Target, a TNase-like domain-containing protein from Arcobacteraceae: MFIKKISTLIFIGLLSYLQADVLKGKVVGISDGDTIKILTQDDKLYKIRLNDIDAPEKSQAFGNKSKENLSNYIFGRYVTVEYKNIDRYQRILGTVYYQGEDINIQQVKDGFAWVYKQYSNKIEYYKAEVEAKATKRGLWMDNNPIEPWNYRKKNK

Starting binder: VETEAQRIWRELREAFRRGDFDGFYEELRRAAALASGEEDAEDFDPDDDDDFENAFYSARRLARER

The predicted pose of the binder on its target:
């Protein structure tokens, strides 16, 4: 009996560990090229940070174009957000899907965001960045683009 | 009788449902003006997170007050 109770608790814990959270809503705001607001039908407003990417800041070169590119894909549309974390600023850190397409990677493909974190399980993001660089898409038209994290240090 | 805050909240939600985002942002701006006590919120920027969130939560809160 004791061993069976322990096994049951371990199994339940493993199932909880393997499950990501999902949120669905309509995009009612684009804050910049990697931050949006969604509104649910029950009037809950959520701020979403597009995980794994870093777009130019609003005041940075290509900042407005990155924001506009994201807006063209998803503004006013229903999206699905897959996430595991909420940051200290109450933002959901997630991957945004529209009609099954990963919008986070699309910003990288179009040259309007950098891959931000070095995660080996996101190899397609790094491939997208390499291709955007090679074909001089978006911000890669600039020979010396400044990373948003370095821009923030210089202009803070 | 419906208050100004209740009218703003109703129209905001109706614009949301029908996908009228120009109307949605106009009502959000009116909510910002009402919450500040100003006739017009000329410096309201719906792309500013604080402006957006303050206006939205003010509209919802004020519409629920009697």
């Amino acid at each position: 009996m004791f061993i069976k109770k322990i096994s049951t608790l371990i199994f339940i814990g493993l199932l909880s560990y393997l499950q990501a959270d999902v949120l669905k809503g309509k995009v009612v705001g684009i804050s910049d090229g990697d931050t949006i607001k969604i509104l649910t039908q029950d009037d809950k407003l959520y701020k979403i940070r597009l995980n794994d990417i870093d777009a130019p800041e609003k005041s940075q070169a290509f900042g407005n174009k990155s924001k506009e590119n994201l807006s063209n894909y998803i503004f006013g549309r229903y999206v699905t957000v897959e996430y595991k974390n909420i940051d200290r600023y109450q933002r959901i850190l997630g991957t945004v899907y529209y009609q099954g397409e990963d919008i986070n990677i699309q910003q990288v493909k179009d040259g309007f965001a950098w891959v931000y974190k070095q995660y080996s399980n996101k190899i397609e993001y790094y491939k997208a960045e390499v291709e955007a660089k090679a074909t001089k898409r978006g911000l890669w038209m600039d020979n010396n683009p400044i990373e948003p994290w370095n821009y923030r240090k210089k202009n803070k | 009788v419906e208050t100004e805050a209740q009218r703003i909240w109703r129209e905001l939600r109706e614009a949301f449902r029908r996908g009228d985002f120009d109307g949605f942002y106009e009502e959000l701006r009116r909510a910002a003006a009402l919450a500040s006590g100003e006739e017009d919120a000329e410096d309201f920027d719906p792309d500013d997170d604080d402006d957006f969130e303050n206006a939205f939560y003010s509209a919802r809160r004020l519409a629920r007050e009697r």

All structures here are computed rather than measured, so every effect on binding is a prediction.

## Mutant 1

Problem: Binder F21, in helix 2, rests against target K26, V28, F75 and G76. With F21L, would the binder be predicted to hold on more firmly?

Solution: No, less firmly in the model. The mutant cannot be placed reliably; perhaps leucine covers too little of the patch in this arrangement.

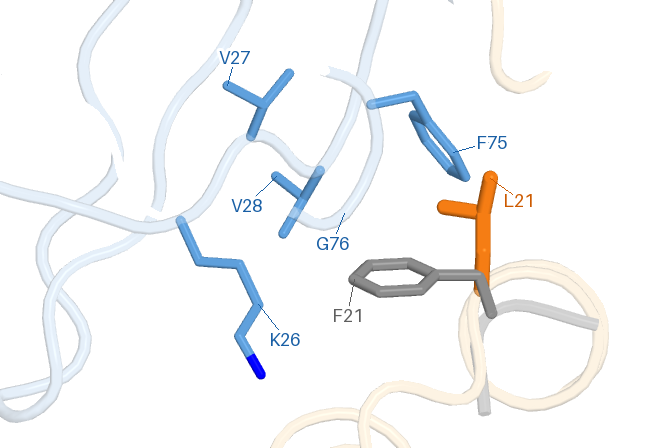
F21L overlaid on the earlier pose, with the old side chain gray, the new one orange, and target K26, V28, F75 and G76 blue. Each close-up shows one of several predicted models, with close polar atoms joined by dashes; the discussion ignores those that don't recur across predictions.

## Mutant 2

Problem: Binder G19 sits in a loop and grazes target K26. Does G19E make a better or a worse binder?

Solution: A worse one, by prediction, with no dependable pose. Glutamate could pair with lysine, but this turn may need glycine's backbone freedom.

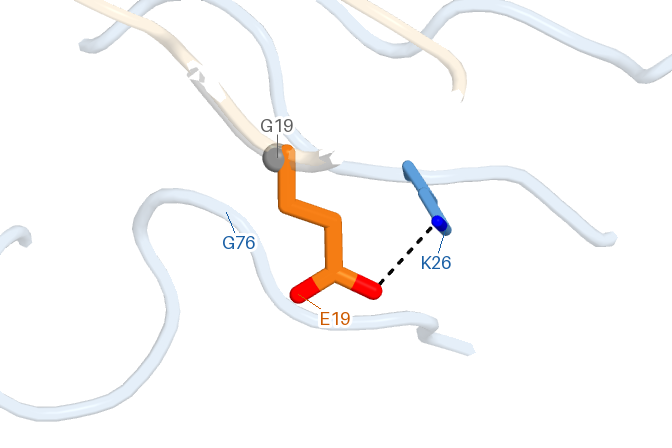
G19E beside target K26 and G76.

## Mutant 3

Problem: Binder F16, in helix 1, contacts target K26, V28 and L39, with a backbone hydrogen bond to K26. Binder Y25 touches target F75 and hydrogen-bonds to V28's backbone. Is F16L with Y25L positive, negative or null for affinity?

Solution: Negative, the prediction suggests, and the placement is uncertain. Losing aromatic surface and a hydroxyl may matter, though neither substitution is isolated.

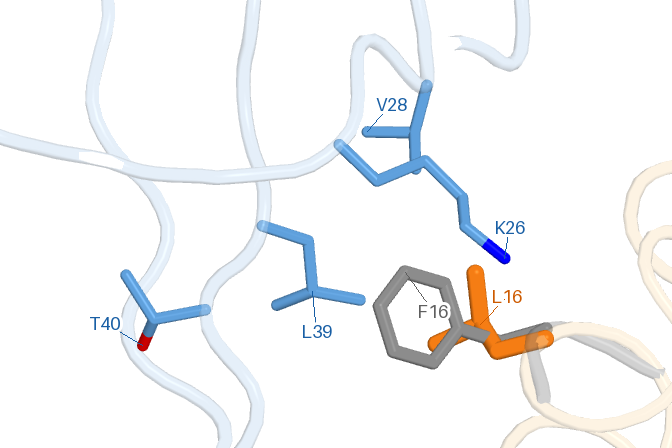
F16L overlaid on the earlier pose, with target K26, V28 and L39.

## Mutant 4

Problem: In binder helix 3, F52 meets target V28, K37 and L45, and Y57 meets L45. Binder A15 has no lasting contact. How would A15Y, F52W and Y57F change engagement?

Solution: They weaken modelled engagement. Without a trustworthy pose, the contacts cannot say which substitution is responsible.

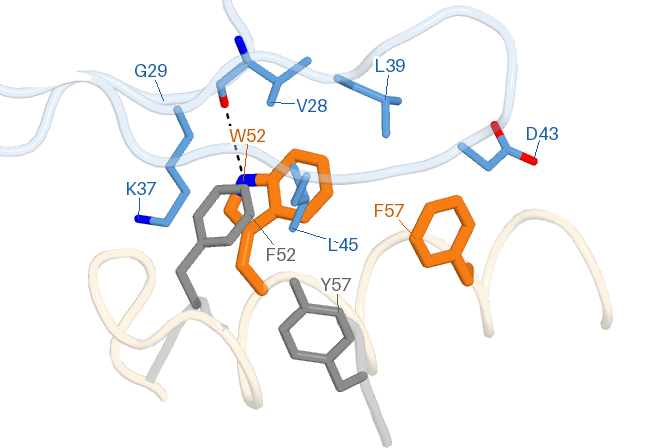
F52W and Y57F near target V28, K37 and L45.

## Mutant 5

Problem: Binder F16 and F21 both lie against target K26 and V28, while binder R17 brushes K26. Would F16W, R17K and F21Y be expected to raise or lower binding?

Solution: Lower it, most likely. No clear pose emerges; the enlarged aromatics might crowd their shared patch.

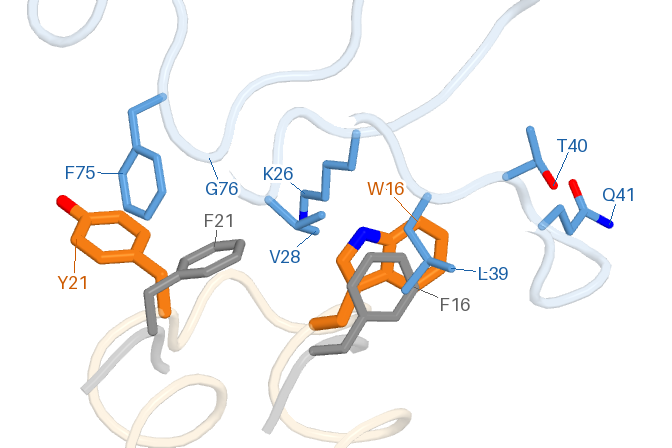
F16W and F21Y near target K26, V28, L39 and F75.

## Mutant 6

Problem: Binder F21 still covers target K26, V28, F75 and G76; binder E27 and R29, also in helix 2, make no steady contact. Do F21D, E27T and R29K raise predicted binding?

Solution: They do, and this mutant replaces the starting design as the incumbent. D21 forms a salt bridge with target K26, while binder F16 gains target T40 and loses its hydrogen bond to K26. The charge pair plausibly helps, but the three substitutions are not separated.

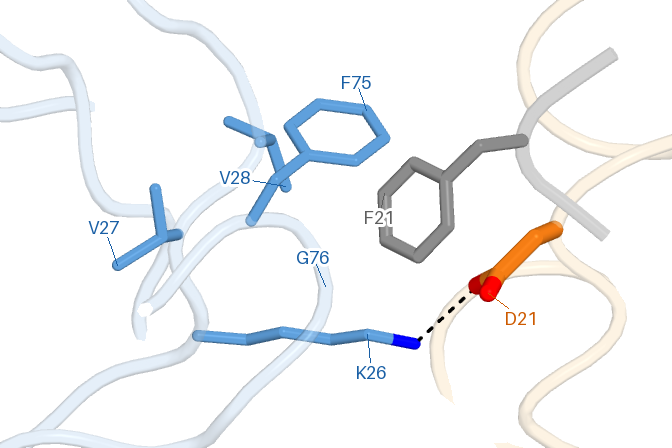
F21D beside target K26, V28 and F75.

## Mutant 7

Problem: The incumbent's F52 sits against target V28, K37 and L45. Would F52W alone give a firmer hold?

Solution: No, the predicted hold is far weaker, with no settled pose. The larger indole may not fit as the binder currently lies.

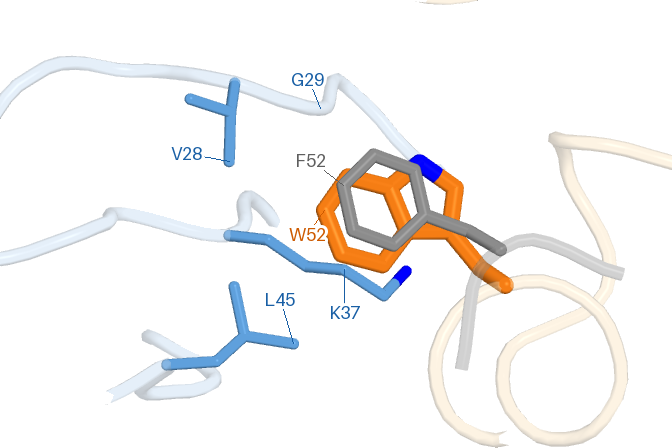
F52W near target V28, G29, K37 and L45.

## Mutant 8

Problem: Binder R13 touches target D43, while binder F52 and F56 together cover target V28, K37, L39 and L45. Do R13S, F52M and F56I make a better or a worse binder?

Solution: A far worse one in the model, which finds no convincing placement. Removing two rings from this largely nonpolar patch is a plausible cause, though R13S may contribute.

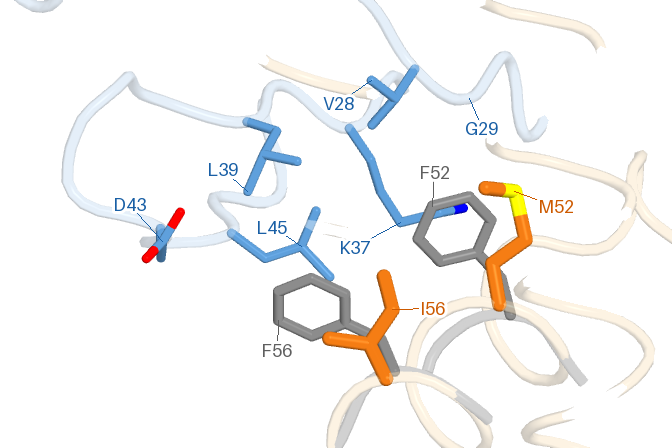
F52M and F56I overlaid on the earlier pose, with target V28, L39 and L45.

## Mutant 9

Problem: Binder D21 pairs with target K26, and binder Y57 leans on target L45. How would you rate D21L with Y57F for affinity?

Solution: Positive, by prediction, and both are carried forward. The pose shifts: L21 meets target I30 and F75, and F57 meets target L39, D43 and L45. Binder F16 trades target L39 for F75 and G76, binder F24 gains F75, and binder W9 and R13 leave D43. A hydrophobic cluster around F75 may explain why leucine suits this setting despite faring poorly in mutant 1, though neither substitution earns sole credit.

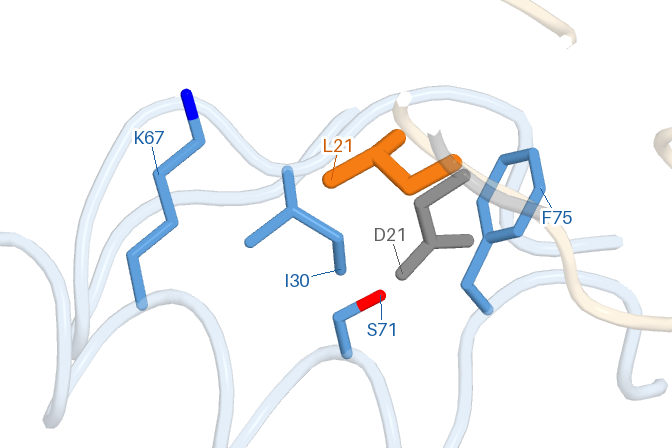
D21L, with the old binder overlaid on the new pose, near target I30 and F75.

## Mutant 10

Problem: Binder F57 now lies across target L39, D43 and L45. What would F57L do to engagement?

Solution: It greatly weakens computed engagement, leaving no reliable pose. Leucine is also hydrophobic, so the ring's reach or flat shape probably matters.

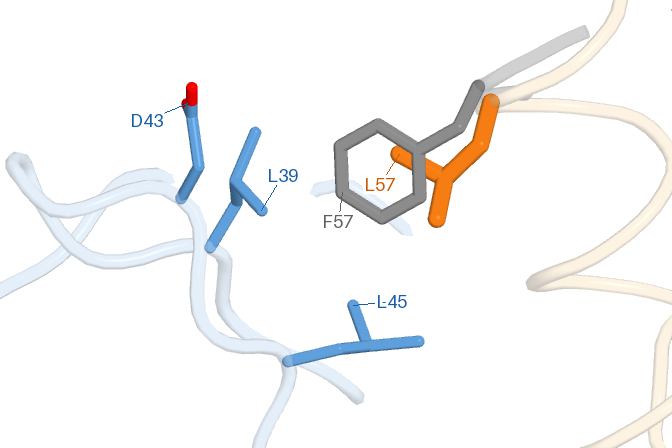
F57L beside target L39, D43 and L45.

## Mutant 11

Problem: Binder Y25 now touches target G29 and hydrogen-bonds to I30's backbone. Binder loop residue D47 hydrogen-bonds to target S31 and pairs with K58. Should Y25H with D47E raise or lower binding?

Solution: Lower it sharply, the model suggests, with the placement unresolved. Histidine is shorter than tyrosine and glutamate longer than aspartate, so either could misalign a polar contact.

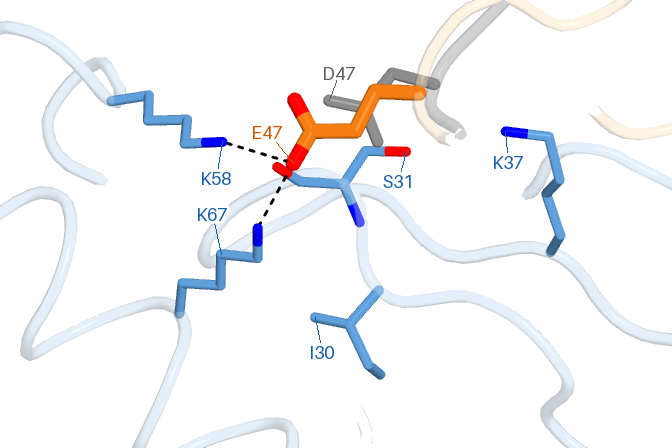
D47E near target S31, K37 and K58.

## Mutant 12

Problem: Binder F52 still contacts target V28, K37 and L45. Does F52W raise predicted binding in the present incumbent?

Solution: It does, and W52 is kept. It retains those contacts and hydrogen-bonds to the backbone of target V28. Binder D47 gains a backbone hydrogen bond with target K37, and binder D49 picks up target L45 as F57 loses it. Compare mutant 7: the shifted pose may now give the indole room and its NH a partner.

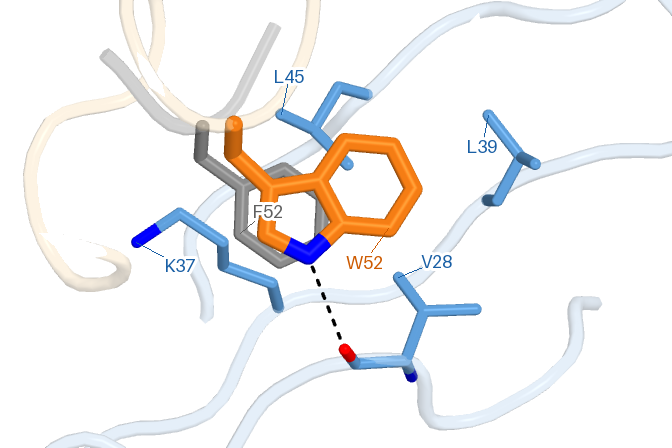
F52W near target V28, K37, L39 and L45.

## Mutant 13

Problem: Binder F24, in helix 2, touches target F75. Would F24L tighten the grip?

Solution: No, the modelled grip is much looser, and no pose is convincing. Leucine probably cannot replace the contact between two aromatic rings.

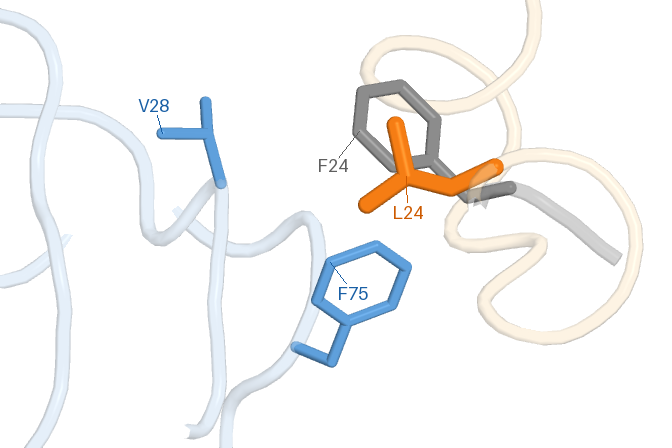
F24L beside target V28 and F75.

## Mutant 14

Problem: Binder F16 covers target K26, V28, F75 and G76; binder L21 meets target I30 and F75; binder loop residue P46 skims target K37. Is the binder better or worse with F16I, L21Y and P46V?

Solution: Far worse, by prediction. I16 loses G76, V46 grazes target K67, and Y21 hydrogen-bonds to K67 and I30's backbone. Binder D47 gains a salt bridge to K67, but Y25 and D47 lose their hydrogen bonds to target I30 and S31. The new contacts may displace more useful ones.

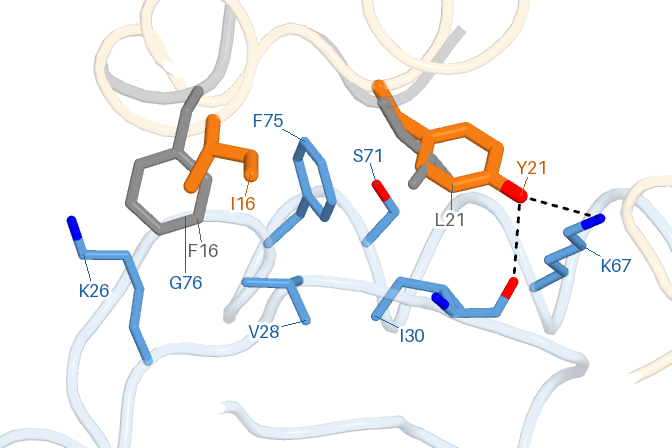
F16I and L21Y near target K26, I30, K67 and F75.

## Mutant 15

Problem: Binder L21 nestles against target I30 and F75. Is L21D, which restores the earlier aspartate, positive, negative or null for affinity?

Solution: Strongly negative in the model, with no secure placement. Aspartate reaches target K26 in the earlier pose; here its charge would presumably face nonpolar side chains.

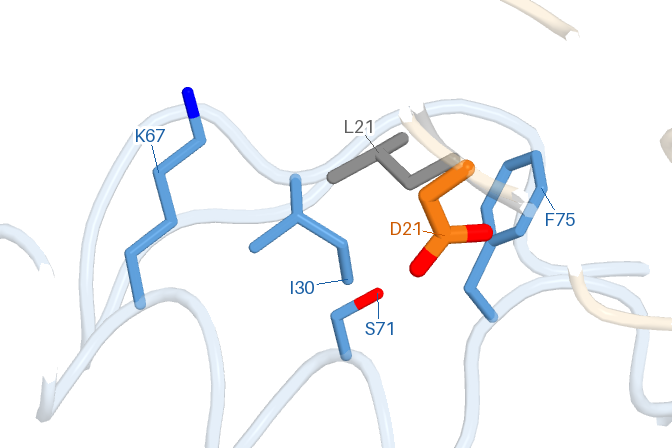
L21D overlaid on the earlier pose, with target I30 and F75.

## Mutant 16

Problem: Binder A15, in helix 1, only just reaches target F75. How would A15Y change engagement?

Solution: It strengthens predicted engagement and joins the incumbent. Y15 still only brushes F75, so the contacts do not explain the gain.

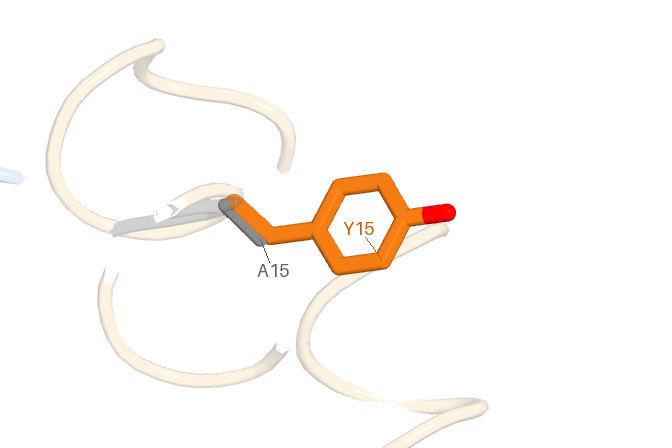
A15Y, with no target residue near enough to draw.

## Mutant 17

Problem: Binder F16 spans target K26, V28, F75 and G76. Would F16H be expected to raise or lower binding?

Solution: Lower it, most likely. H16 keeps those neighbours and hydrogen-bonds to the backbone of target V27, while binder D47 loses a backbone hydrogen bond with target K47. Burying a more polar ring may cost more than the new bond returns.

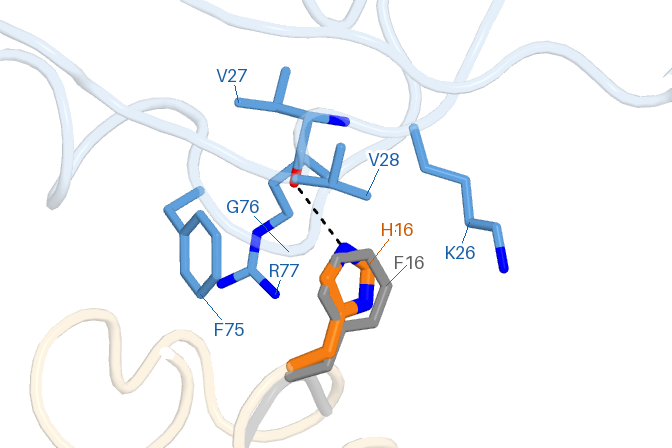
F16H near target K26, V27, V28 and F75.

## Mutant 18

Problem: Binder L21 contacts target I30 and F75, and binder F57 rests on target D43. Do L21F and F57K raise binding?

Solution: They don't; predicted binding falls steeply, and the pose is uncertain. Lysine could pair with D43, but losing the ring at 57 or adding bulk at 21 may outweigh that.

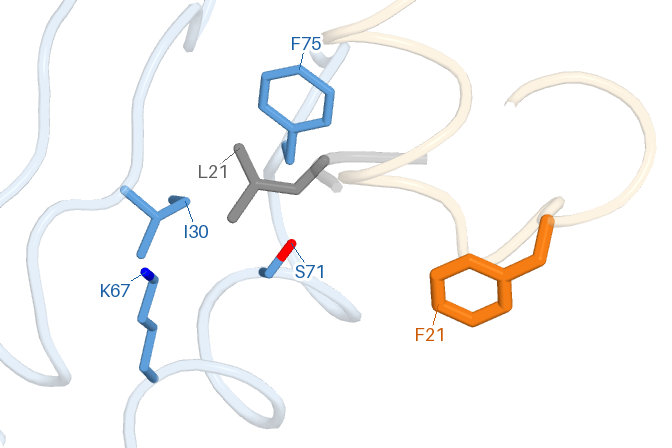
L21F overlaid on the earlier pose, with target I30 and F75.

## Mutant 19

Problem: Binder L21 remains against target I30 and F75. Would the binder hold more firmly with L21S?

Solution: No, far less firmly in the model. S21 keeps F75 and hydrogen-bonds to target S71 but loses I30. Binder R17 gains a backbone hydrogen bond with target R77, while F16 loses target G76 and D47 its bond with target K47. The polar gains apparently cannot replace leucine's packing.

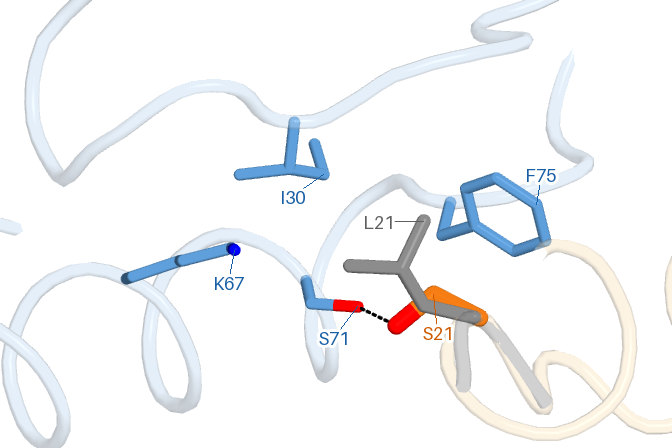
L21S beside target I30, S71 and F75.

## What the target wants

The best design is mutant 16, predicted to bind far better than the start. It carries A15Y, F21L, E27T, R29K, F52W and Y57F.

Final binder: VETEAQRIWRELREYFRRGDLDGFYETLKRAAALASGEEDAEDFDPDDDDDWENAFFSARRLARER

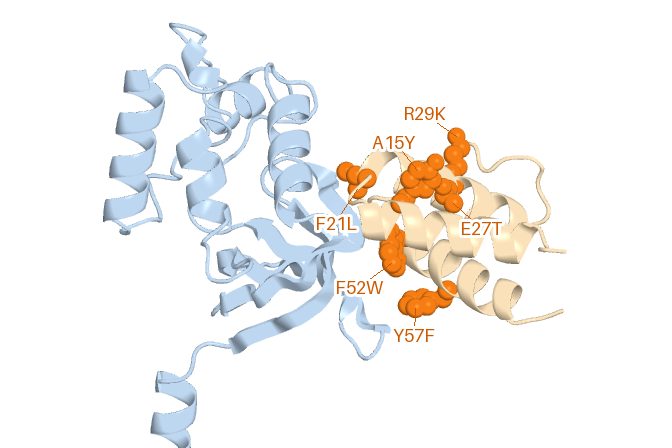
The final complex, with the target pale blue, the binder pale orange, and side chains that differ from the start as orange spheres.

The predictions favor a hydrophobic cluster around target F75: phenylalanine at binder positions 16 and 24, and leucine at 21, which also reaches target I30. Along helix 3 they favor aromatics, with W52 hydrogen-bonding to the backbone of target V28, F56 against target L39 and F57 against target D43. Binder Y15 helps for reasons that remain unclear.

The favored design also keeps polar contacts, none tested singly: binder Y25 to the backbone of target I30, D47 to target S31 and K58, D49 to target K37, and R60 to target D43.

In this pose, the predictions discourage replacing interface rings with aliphatic side chains, or placing polar residues at 16 or 21 even when they add a hydrogen bond. Preferences at 21 and 52 reverse as the surrounding binder changes, so a substitution is worth retesting whenever the pose moves.